Interviewer: The target is a diacylglycerol kinase family protein from an unclassified Shewanella, possibly just one domain of it.

Target sequence: MTVRKLCLILNGKKAGIPEIRTAVYALRKKGFDIAVKVTWESADMLRLITESIQSNCCRIIIGGGDGSLNEAVTALMQLQQAPDNQQANNLTLYLK

Starting minibinder: QYINIIPLPPGKDKNLSREERIERIERFIDRIERFLEENKVEYEEREPSEEEEKEYREILREFSKAFGLPITERYLRLQRRLSNIPIPPEFV

Predicted structure:
Amino acid sequence: MTVRKLCLILNGKKAGIPEIRTAVYALRKKGFDIAVKVTWESADMLRLITESIQSNCCRIIIGGGDGSLNEAVTALMQLQQAPDNQQANNLTLYLK
Amino acid sequence: QYINIIPLPPGKDKNLSREERIERIERFIDRIERFLEENKVEYEEREPSEEEEKEYREILREFSKAFGLPITERYLRLQRRLSNIPIPPEFV
């Protein structure tokens, strides 16, 4: 398995859950490169997704529940509408 | 570059019955499906590469083991809608 970057985005409640930490450590032992990021406020989701795309993350895992997932999809839709957002146009999730 | 969104289901609660845990997953799915419909979110299905599918199976396996929650067929269909990776065989 090649080293490919994964980004896990959690809200504050999920960041303290030991089951998530267990899964991250198990995946790292298998060779995954996982960056763990935590949202503090709603504007953070757009920023963290943008950073993940710019750092060449191939997969974004959303662990904050339906509210966090809604924010992530909204952020992707906003990135697709930006004039200079080539990364959003190459995403496999097609949001129009 | 591919960006796949993988939603994690609600975590387990030690004091909930199996039926109660399934209901929480169903409510989570209901809310996400409503959001996708309200925002007219569309997706395009494509076949993942063998490497992409292997990666996805490993990720789901570790998170499902850690959460201890049943992965329902409805959850897998939602995940597929949010991602271009087909449902892994071990979850069917």

Designer: All structures and binding changes here are a model's predictions, not experimental observations.

Interviewer: The first step swaps binder F to Y at position 28, Y to W at 56 and L to M at 82. What happens?

Designer: It ranks about level with the start, which stays. The pose shifts, and the ring at 28 moves from target G65 and D66 to L69. M82 keeps leucine's contact with target L69, and position 56 remains peripheral.

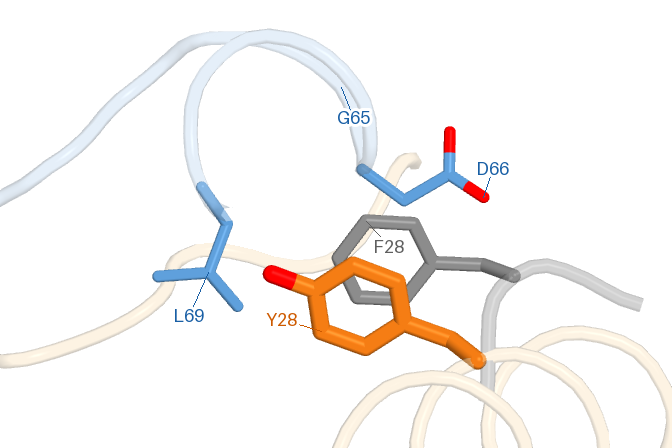
F to Y at 28 near target G65, D66 and L69, with the old side chain gray, the new orange and the target blue. In every panel, a dashed line is a polar contact in that particular model; the description keeps to bonds found in a majority of the models.

Interviewer: And E to Q at 42, K to R at 54 and S to M at 83?

Designer: Predicted affinity holds steady, so none is kept. All three at most graze the target, before and after.

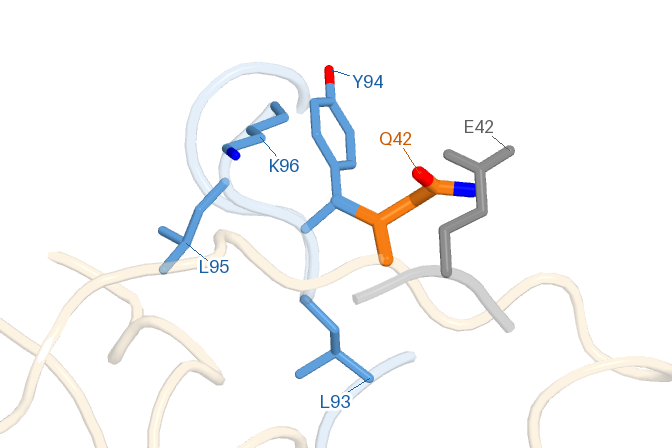
E to Q at 42, with target L93, Y94, L95 and K96.

Interviewer: What about P to L at 10?

Designer: That scores above the start and becomes the best design so far. The loop proline only brushed target K14. In a shifted pose, leucine rests against target K14, G63 and G64, and binder positions 8 and 10 both gain backbone hydrogen bonds to G64. Proline lacks an amide hydrogen and restricts the backbone, so replacing it plausibly lets the strand pairing extend.

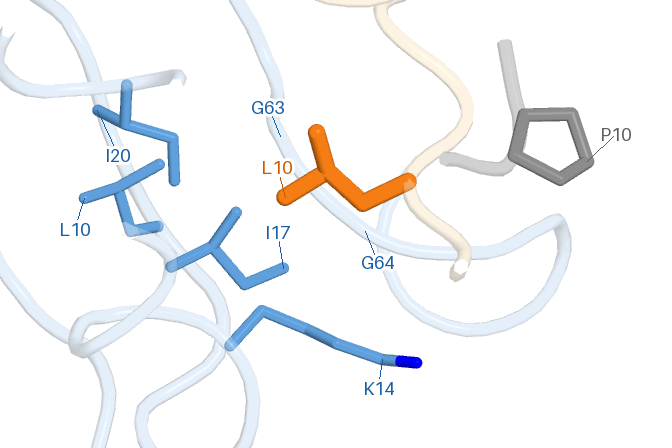
P to L at 10, with target K14, I20, G63 and G64.

Interviewer: Next come P to G at 9, E to D at 55 and I to M at 85.

Designer: Predicted affinity decreases, and we drop them. M85 reaches target L76, but G9 has no lasting contact, and the shorter D55 forms a salt bridge with target R4 instead of R59. Binder L10 also loses target K14. Glycine may loosen the strand, though no swap is isolated.

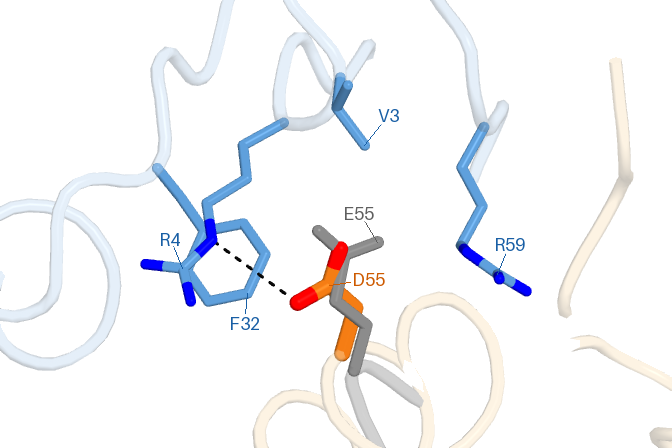
E to D at 55, with target R4, F32 and R59.

Interviewer: How do I to V at 3 and F to W at 91 fare?

Designer: They tie with the best design so far and are left behind. V3 keeps target I53 and I60 and adds L76, while W91 spreads from target L79 onto T50, I53 and Q54. The extra contact brings no clear gain.

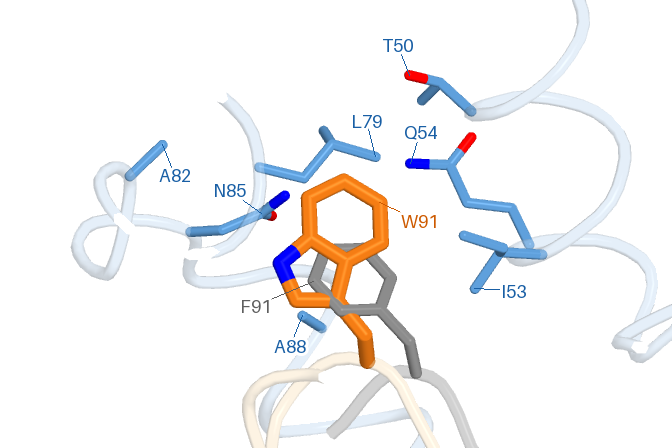
F to W at 91, with target T50, I53, Q54 and L79.

Interviewer: And G to N at 11 with F to E at 91?

Designer: The rank is much the same, so neither stays. N11 loses a faint touch on target K14, E91 gives up target L79, and binder L10 loses its bond to target G64. The ring at 91 seems dispensable, and that bond may not alone explain leucine's benefit.

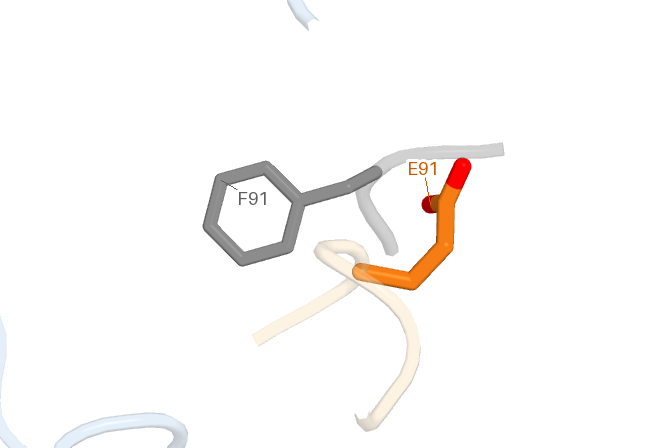
F to E at 91, with the old binder overlaid on the new pose and no target residue near enough to draw.

Interviewer: What of I to L at 5 with F to Y at 91?

Designer: Predicted affinity is essentially unchanged, and we keep neither. L5 adds target I60, I62, A72 and V73 to isoleucine's L76 contact, and Y91 still meets target L79. Either aliphatic residue appears to suit position 5.

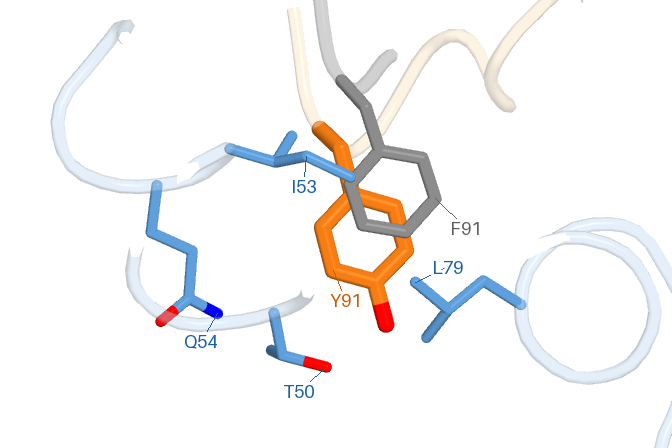
F to Y at 91, with target T50, I53, Q54 and L79.

Interviewer: Now N to Y at 4, R to A at 31 and P to N at 86?

Designer: That scores on a par, so nothing carries forward. Position 4 keeps its hydrogen bonds to target C58 and I60, and 86 its bond to target Q80. These use the binder's backbone, which may explain the tolerance. A31 still touches target D66.

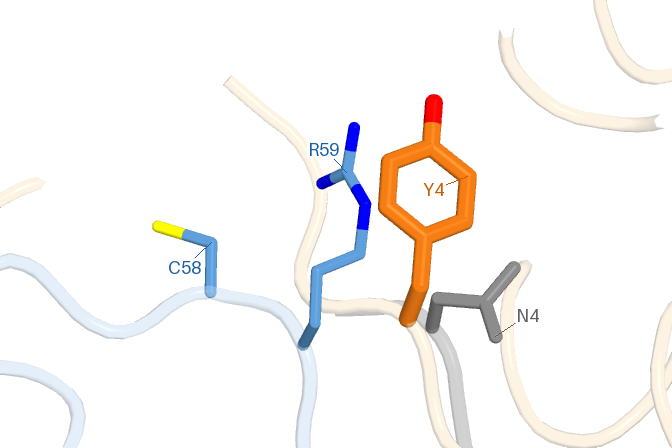
N to Y at 4, with target C58 and R59.

Interviewer: What do L to I at 8 and Y to M at 56 do?

Designer: Together they are expected to enhance affinity, and both are kept. I8 retains target I61 and the backbone bonds to I62 and G64, but leaves G63. Position 56 only skims target R59 either way. Elsewhere, binder R31 regains a salt bridge with target D66. Isoleucine's preference for strands may help, but the contacts don't settle it.

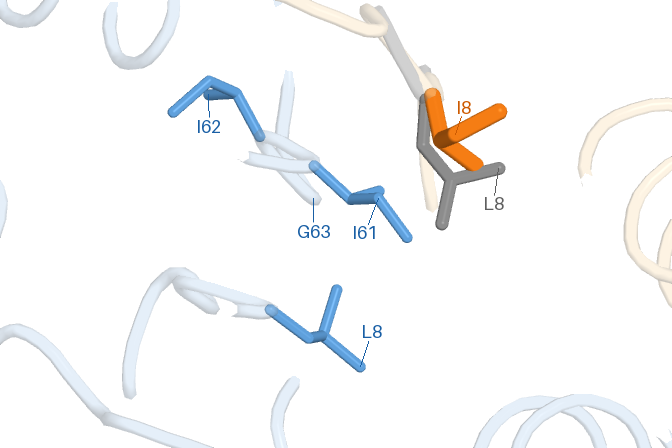
L to I at 8, with target L8, I61, I62 and G63.

Interviewer: Then F to H at 28 and E to L at 52?

Designer: The pair ranks lower and is discarded. H28 hydrogen-bonds to target D66 but loses G65 and L69, while L52 moves closer to target R59. A polar ring may be a poor replacement for hydrophobic cover over L69, though either swap could be responsible.

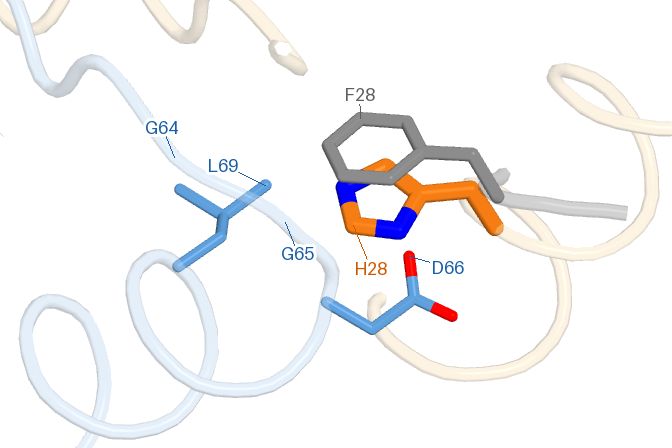
F to H at 28, with target G64, G65, D66 and L69.

Interviewer: How about I to W at 6 and I to T at 8?

Designer: Predicted affinity decreases sharply, so both isoleucines stay. The backbone bonds to target I60, I62 and G64 survive, but T8 loses target I61, and W6 keeps I61 while leaving R59. Strand pairing alone seems insufficient: tryptophan may be too bulky here, or threonine too small and polar.

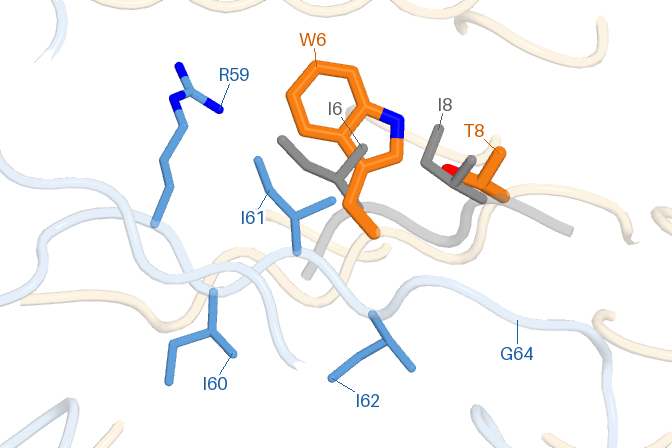
I to W at 6 and I to T at 8, with target R59 to I62 and G64.

Interviewer: And I to Y at 59 with P to Y at 88?

Designer: This scores below the best design so far and is set aside. Binder Y59 keeps target L6 and L27 but loses F32 and R59. Y88 gains a backbone bond to target L79, yet binder F28 loses target G65, D66 and L69. The larger rings may disturb how the binder sits.

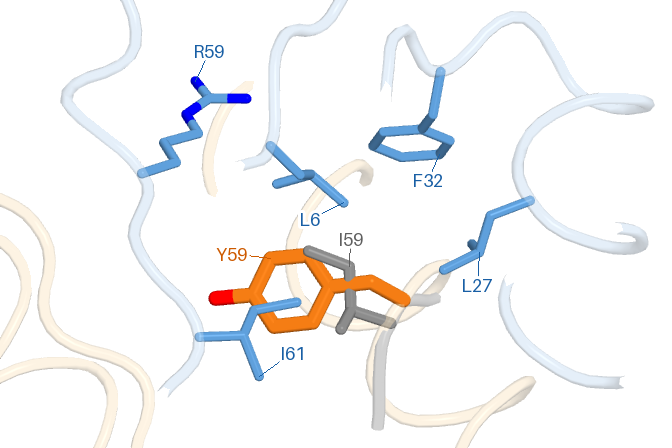
I to Y at 59, with target L6, L27, F32, R59 and I61.

Interviewer: What does F to Y at 35 do alone?

Designer: It leaves the rank about where it was and isn't kept. Tyrosine preserves the contacts with target N70 and V73 and adds a hydrogen bond to T74, which perhaps only repays the cost of taking its hydroxyl out of water.

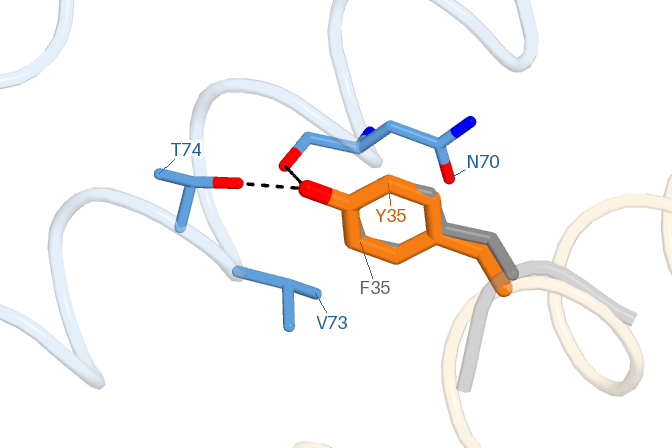
F to Y at 35, with target N70, V73 and T74.

Interviewer: Next, E to K at 55 and F to W at 63?

Designer: Predicted affinity hardly moves, so we take neither. K55 replaces salt bridges to target R4 and R59 with a like charge near R59. W63 adds target L8 and I20 to A23, L27 and I61. A loss and a gain may cancel.

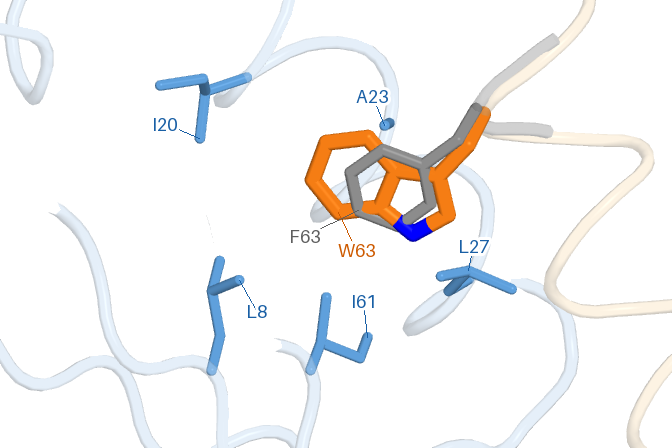
F to W at 63, with target L8, I20, A23, L27 and I61.

Interviewer: And F to R at 35 with E to K at 42?

Designer: Predicted affinity increases, and both carry forward. R35 still lies along target N70 and V73 and now hydrogen-bonds to N70, so its long stem and polar tip may suit this mixed surface. Position 42, previously free of steady contact, gains a backbone bond to target Q80. The credit can't be divided.

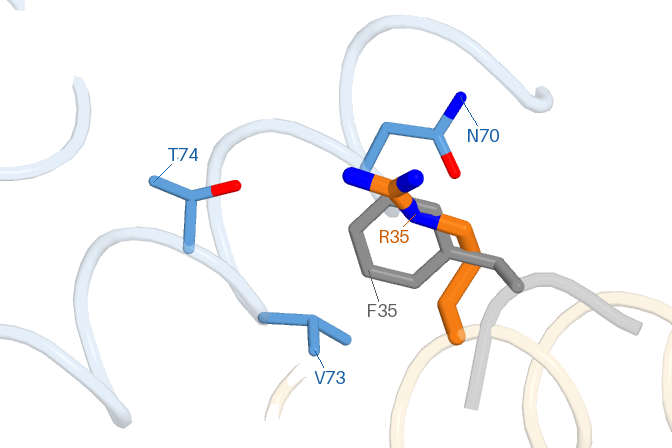
F to R at 35, with target N70, V73 and T74.

Interviewer: What about P to M at 7, F to W at 28 and E to Q at 90?

Designer: That ranks higher, making it the best design so far. Positions 7 and 28 had come to only graze target L69, and both larger side chains now settle against it. Q90, previously out of contact, just brushes target P83 and D84. Covering L69 is a plausible reason, though the swaps aren't separated.

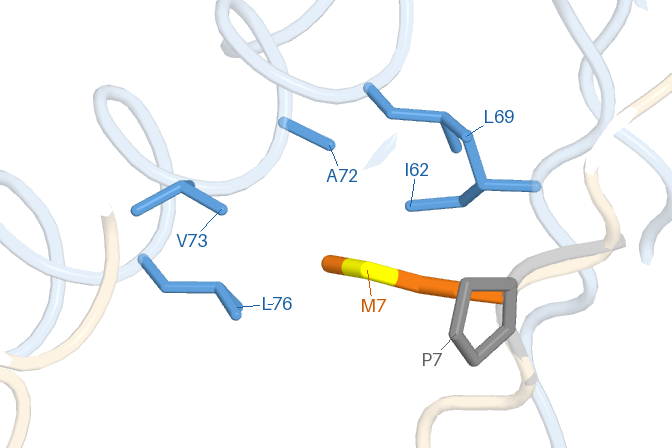
P to M at 7, with target I62, L69, A72, V73 and L76.

Interviewer: And I to L at 59, E to R at 62 and I to R at 87?

Designer: They are expected to reduce affinity and are dropped. Binder L59 keeps target L6 and L27 and adds I61. R62 turns a salt bridge with target K30 into a like-charge encounter, and R87 trades hydrophobic contact with target I53 and L79 for a hydrogen bond to I53's backbone. Either arginine could explain the decline.

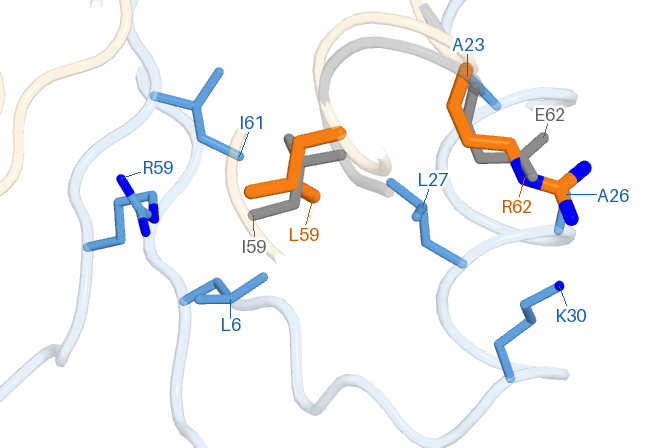
E to R at 62 and I to L at 59, with target L6, A26, L27, K30 and I61.

Interviewer: Which design is best overall?

Designer: The one carrying M7, I8, L10, W28, R35, K42, M56 and Q90. It ranks far above the start, with a confidently predicted interface.

Final sequence: QYINIIMIPLGKDKNLSREERIERIERWIDRIERRLEENKVKYEEREPSEEEEKEMREILREFSKAFGLPITERYLRLQRRLSNIPIPPQFV

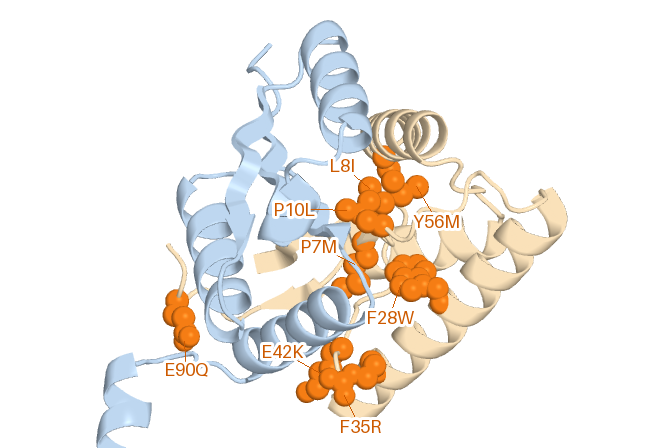
The final complex, with the target pale blue, the binder pale orange and side chains changed from the start as orange spheres.

Interviewer: So what does this target want?

Designer: The predictions favor a binder strand paired with target I60, I62 and G64, with isoleucines at 6 and 8 against I61 and leucine rather than proline at 10. They favor hydrophobic residues at 7 and 28 over target L69, at 59 and 63 along the L27 face, and at 87 by I53 and L79. Arginine at 35 suits target N70 and V73, and glutamate at 62 complements K30, while position 91 is permissive.

From grouped swaps, they tentatively advise against a bulky ring at 6 or 59, polar residues at 8, 28 or 87, glycine at 9, and positive charge facing target K30.